The target was a double zinc ribbon domain-containing protein from Gammaproteobacteria.

Target sequence: MHMVNRFYKTLIYNAFSGMCVLCGDASFRQIDLCRDCEADLPWLESHCARCALPLASHEKYSECGRCISKPPAFSQCLSALRYDFPVDRLIAGFKHRGKLSYGSVLAQLWLNTVGGDIDTVPDLLVPVPIHWRRRWQRGFNQATVLANHWSQALDIPVCHALTHPRATPPQQALNAAMRQKNIKQAFAFIPQSPIRGKHVAVIDDVVTTTATANTVAAILARNGARQIDIWCLARTP

Starting nanobody: QLQLVESGGGLVQAGGSMRLSCAASRNIIYDSVGWHRQAPGKQRELVAKIYNGKLSYADSVKGRFTISRDNTKNTVYLQMNSLKVEDTAVYYCAAIDVNRFKLYWGQGTQVTVSS

Predicted structure:
Amino acid sequence: MHMVNRFYKTLIYNAFSGMCVLCGDASFRQIDLCRDCEADLPWLESHCARCALPLASHEKYSECGRCISKPPAFSQCLSALRYDFPVDRLIAGFKHRGKLSYGSVLAQLWLNTVGGDIDTVPDLLVPVPIHWRRRWQRGFNQATVLANHWSQALDIPVCHALTHPRATPPQQALNAAMRQKNIKQAFAFIPQSPIRGKHVAVIDDVVTTTATANTVAAILARNGARQIDIWCLARTP
Amino acid sequence: QLQLVESGGGLVQAGGSMRLSCAASRNIIYDSVGWHRQAPGKQRELVAKIYNGKLSYADSVKGRFTISRDNTKNTVYLQMNSLKVEDTAVYYCAAIDVNRFKLYWGQGTQVTVSS
């Protein structure tokens, strides 16, 4: 009796195995990415202990020169991947074409790799907001989708402590100085959000120059957060 | 639903050794599995992890602790050598269930290192 039930469960599990989002073959697992494609991803290797900037493998420093000379307001950035091919395609599909399965795959990969390495568990997950017009046009905030995945997986509540009240021009159309000023004005703390004395993890899909992450972290620090980490799928070189 | 049961904790003298066991309710060969600990008044912290054949250790335990897995027994071990008073904590087995995409915790086992 019990042997037959176990055999039946094994057959059902194998029959409903996912399809790999990269190669299209059966993944033979619950995650929609086969093990060969997982192994070939641009995994983040040597990197800055603070901002996750990829570093040359022969370097011995724990933090990059920029974090040493001008420390950001966050304590660490936890990224699983470099923002490189084919991760950039998966994130674009998730972010711009609403392929939520791509976001689910990337969130699962993050959890299986860096998520289990978390030294101290945050009290709250705080997604980086997008402007309400972009949320309306896109139909979702990718950072909120990621935060919800990790909230459920880790039993950490999501706190929407930030808002994006101003429309911002595309970052690629701005020089470095204008990008920094634009970012500092783009985010605001939502009053009475319960972050005082808390360890928070700020959630974003990609960290590029750390400008957004640092701006958001500074806002949360000024409003009483005890410790601020950044969680992201991918980090640009 | 993945169930994890720790055993092997107790009282030990500083400099001593102890092995913790974590029995899983199913095969965990592909899961991310590890040990965390929480000392009184401190936050829970990672001690050791195994995923996809790769081992990771907290700096404070490197060279003293070894994580291993017996897939035929669905069991993960933490061998703790050269124990120090600061290793005193409740030790938790944790696994990320790749079928449900969720982190599960055991009940914890107390390790007390006396001087």

All structures and binding outcomes here were computed, with no measured affinities behind them.

The first variant combined S32L, I96Q and K102M. Binder S32 had hydrogen-bonded to the backbone of target N112, and I96 had rested against target L111 and N112. Binder K102 had contacted target Q152 and A153 and formed a salt bridge with D155. Computed binding fell sharply, leaving the starting design as the incumbent. No reliable pose emerged, but losing both a hydroxyl and a charge may have removed useful polar contacts.

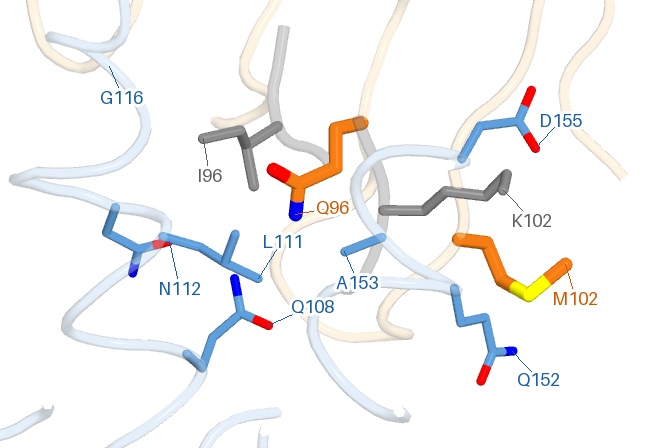
I96Q and K102M near target L111, N112 and D155, with old side chains gray, new ones orange and target residues blue. Each close-up shows one of several predicted models, with close polar atoms joined by dashes; only those that persist from model to model count as bonds in the text.

Y51F and F101V altered two binder aromatics. Y51 had hydrogen-bonded to target E38 and lain against N112 and T113, while F101 had nestled among target A107, Q108, L111 and H149. The pair was predicted to diminish binding greatly and was dropped. The variant's placement was uncertain; plausibly it gave up a hydrogen bond and ring packing with nothing in return.

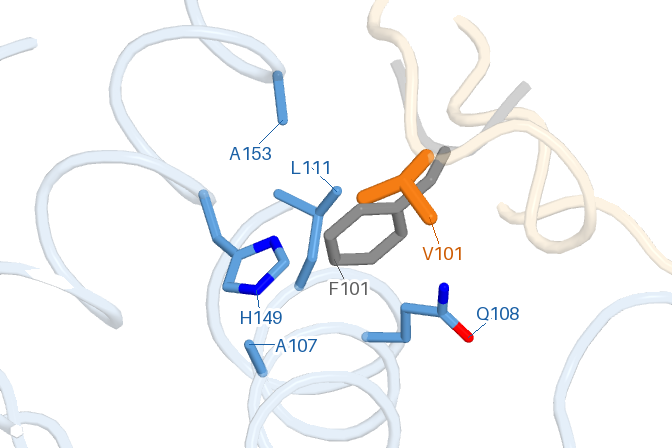
F101V beside target A107, Q108, L111 and H149.

S32G removed the binder hydroxyl that had reached target N112, and S56M changed a CDR2 residue with no regular partner. Computed binding went far down, so neither was kept. No dependable complex was found, though the missing hydrogen bond or a more flexible CDR1 could have been responsible.

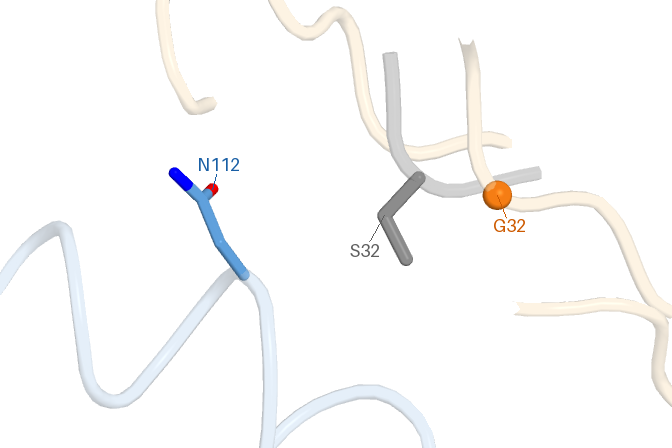
S32G next to target N112.

The next variant carried S32D, F101Y and L103R. Binder S32 had met target N112, and F101 the patch around target L111. Binder L103 had leaned on target L154 while sharing a backbone hydrogen bond with A153. The incumbent stayed, as predicted binding dropped steeply. With no clear pose, one possible cause was the cost of placing charged arginine where two leucines had met.

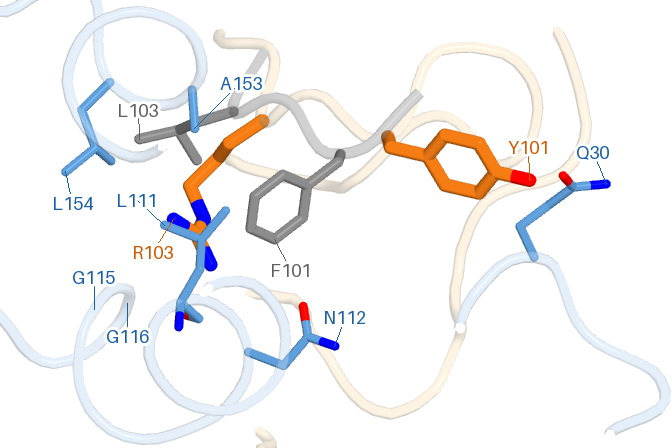
F101Y and L103R with target L111, A153 and L154.

I29E and R100E put acids at binder loop positions that had no stable target contact, while F101S removed the ring lying against target Q108, L111 and H149. Computed binding went up, and this variant became the incumbent. Binder S101 now hydrogen-bonded to target Q108 and H149, while neither glutamate found a lasting partner. A small hydroxyl group may have suited that polar pair better than valine or a bulky ring, although the change in overall charge could also have contributed.

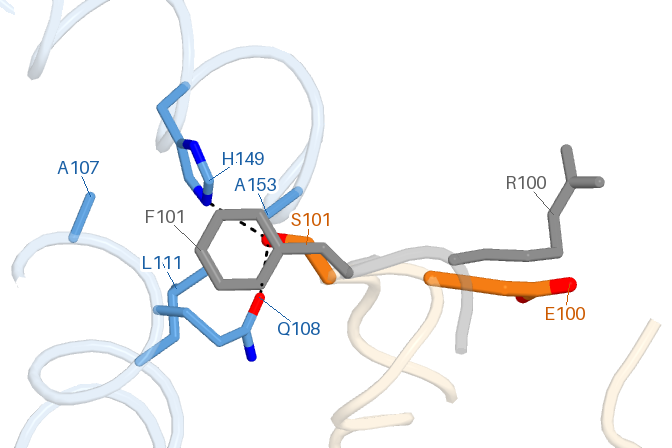
F101S and R100E, shown with target Q108, L111 and H149.

K49M, V98P and L103G came together. Binder K49 had formed a salt bridge with target D117, hydrogen-bonded to the T113 backbone and touched G116. In CDR3, V98 had rested on target N112, and L103 on target L154. A large loss of binding was predicted, and the set was discarded. The binder could not be placed reliably. Methionine cannot form a salt bridge, proline lacks a backbone NH and glycine has no side chain to pack, so any of them might have mattered.

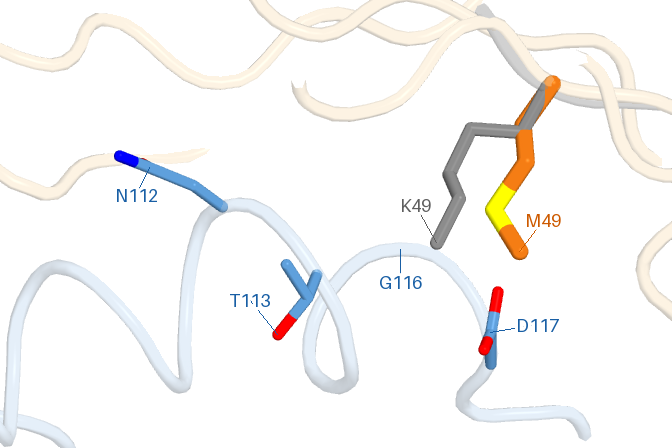
K49M near target T113, G116 and D117.

Within CDR3, I96T changed a residue that had lain against target L111 and G115, and V98I enlarged the one touching target N112. Computed binding ended far below that of the incumbent, which was retained. No convincing pose resulted. Threonine may have been too polar for its site, or isoleucine too large for a close fit.

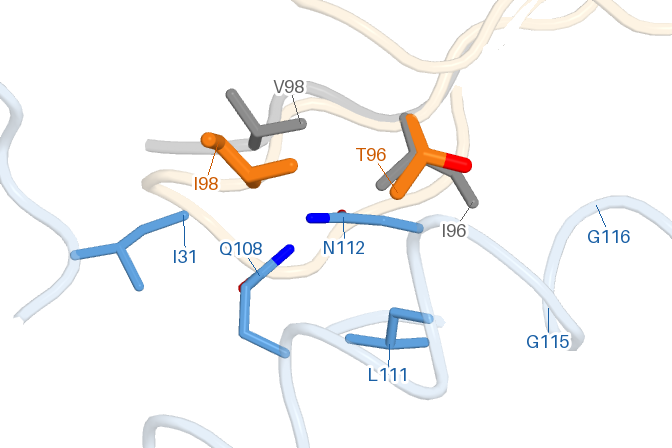
V98I and I96T among target L111, N112 and G115.

D31N neutralized a CDR1 residue without a consistent contact, and Y51K replaced the CDR2 tyrosine that had hydrogen-bonded to target E38 and N112 and touched T113. Together they were predicted to boost binding, and both were carried forward. The pose shifted, with binder K51 forming a salt bridge to target D117 and a hydrogen bond to the T113 backbone. Framework Q43 gained hydrogen bonds to target H199 and the V121 backbone, while binder Y30 and S32 lost their contacts with target R35 and N112, respectively. The new charge pairing and framework contacts probably outweighed those losses.

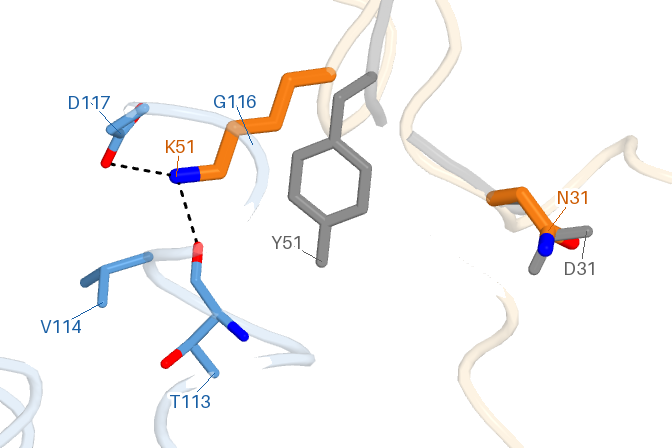
Y51K and D31N, shown with target T113, G116 and D117.

Another variant paired S32P with S56N. Binder S32 by now only grazed target G116, and S56 still had no regular partner. Computed binding rose, making this the new incumbent. Binder P32 merely brushed target N112, N56 made no persistent contact, and K51 lost its packing against target D117 but kept the salt bridge. These contacts did not explain the gain. Proline may have stiffened CDR1 at a position whose hydrogen bond was already gone.

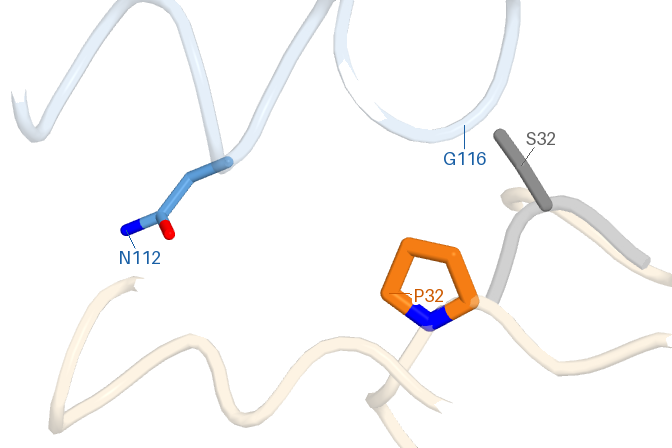
S32P near target N112 and G116.

P32N then replaced that lightly touching proline, and S101G removed the binder serine that now lay against target Q108 and hydrogen-bonded to N112. The substitutions were predicted to diminish binding severely and were set aside. No trustworthy pose was obtained. Both could have loosened their loops, and glycine could not supply the serine's hydroxyl.

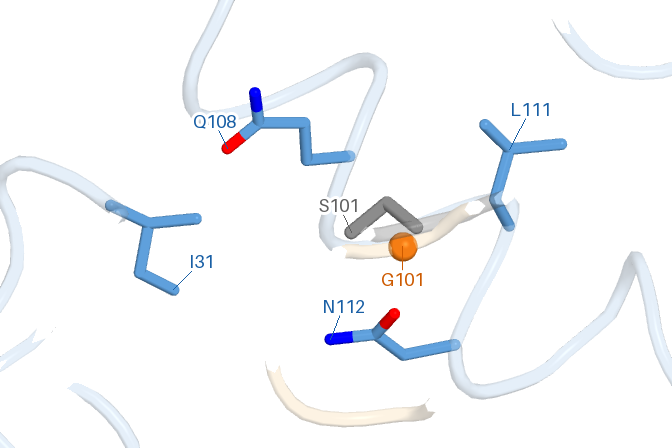
S101G beside target Q108, L111 and N112.

K49R and I96E followed. Binder K49 had bridged target D117 and D119 and hydrogen-bonded to the G116 backbone, while I96 had covered target G115. Computed binding went down sharply, and the incumbent stood. The variant's contacts were unresolved, but burying an acid against the target's glycine was probably costly. Arginine, though still positive, may also have fitted the lysine's site poorly.

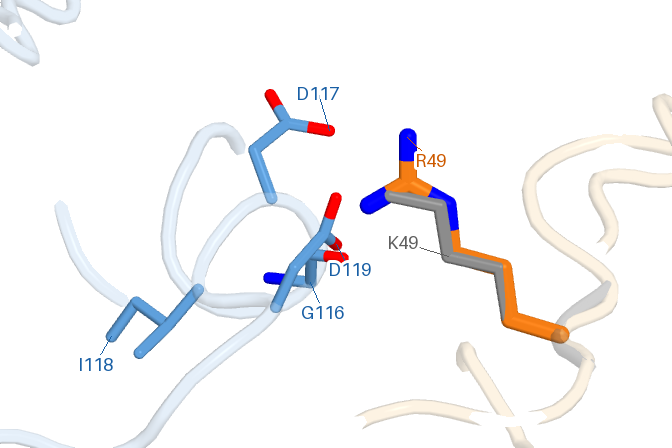
K49R with target G116, D117 and D119.

K51N, K102I and L103F spanned two binder loops. K51 had engaged target T113 and D117, K102 had touched target A153, and L103 had contacted target A153 and L154. Predicted binding was much weaker, so none was adopted. In the absence of a settled pose, the likely suspects were the lost salt bridge and an oversized ring beside target L154.

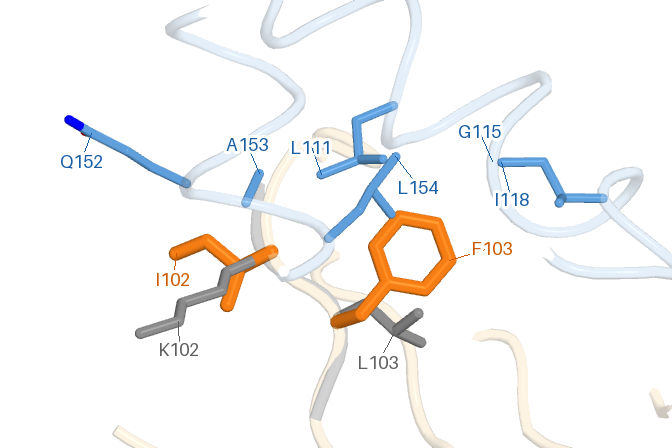
L103F and K102I near target Q152, A153 and L154.

I96K placed a positive charge where the binder had covered target G115, and E100A trimmed a residue that only skimmed target Q30. The incumbent again remained, as computed binding fell a long way. No firm pose was available, but the result echoed those of the glutamine, threonine and glutamate variants, suggesting that binder position 96 needed a nonpolar side chain.

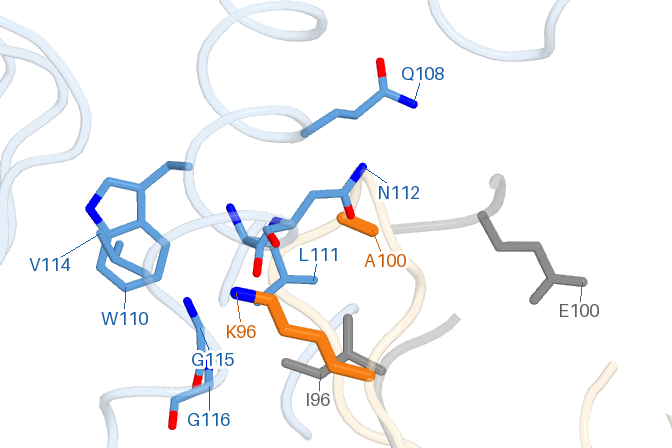
I96K and E100A, shown with target L111, N112 and G115.

V98I, N99D and S101D all lay in CDR3. Binder V98 had held target N112 through packing and a backbone hydrogen bond, N99 had grazed target Q30, I31 and R35, and S101 had met target Q108 and N112. This combination was predicted to diminish binding greatly and was not kept. Its binding mode was unclear. Acids flanking binder E100 may have concentrated too much charge, or the larger side chains may have crowded target N112.

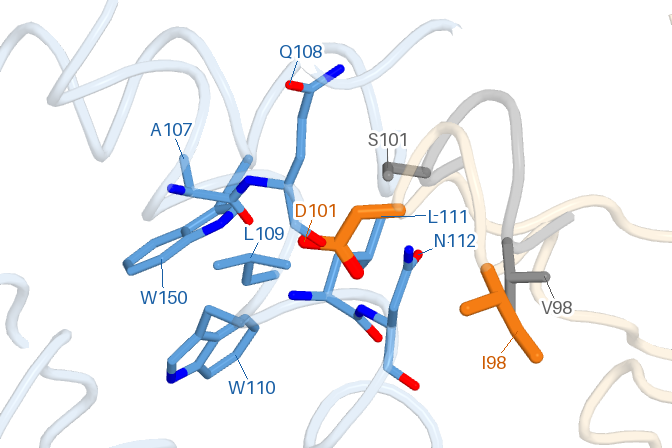
S101D and V98I beside target Q108, L111 and N112.

The best design overall carried I29E, D31N, S32P, Y51K, S56N, R100E and F101S. Its interface was modelled with confidence, and its computed binding was far above that of the starting nanobody.

Final sequence: QLQLVESGGGLVQAGGSMRLSCAASRNIEYNPVGWHRQAPGKQRELVAKIKNGKLNYADSVKGRFTISRDNTKNTVYLQMNSLKVEDTAVYYCAAIDVNESKLYWGQGTQVTVSS

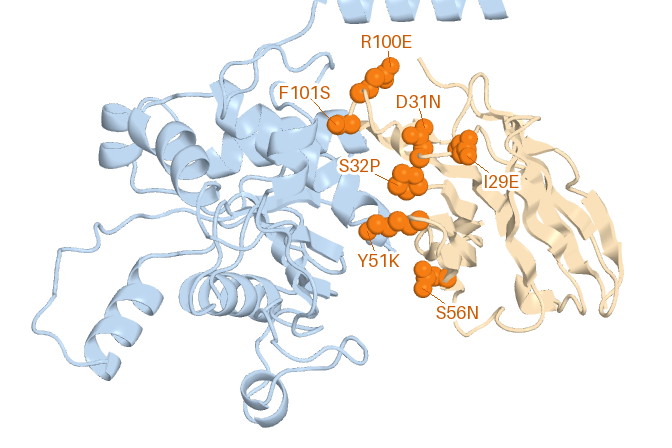
The whole final complex, with the target pale blue, the binder pale orange and side chains that differ from the start as orange spheres.

The predictions favored lysines at binder positions 49 and 51, facing the target's acidic D117 and D119 and nearby backbone. In CDR3 they favored aliphatic side chains, with I96 on target G115, V98 on target N112 and L103 on target L154, along with a small hydroxyl at 101 beside target Q108 and N112. Backbone hydrogen bonds joined binder L103 to target A153 and binder L46 to target D119. The framework also supplied polar Q43 for target V121, H199 and R226, and aromatic W105 against target V121. Proline at binder position 32 was compatible with the shifted pose despite making little contact.

The predictions disfavored variants that made binder position 96 polar or charged, replaced either CDR2 lysine, altered V98 or L103, or exchanged S101 for glycine or aspartate. Because every variant combined substitutions, each single-position preference remained an inference.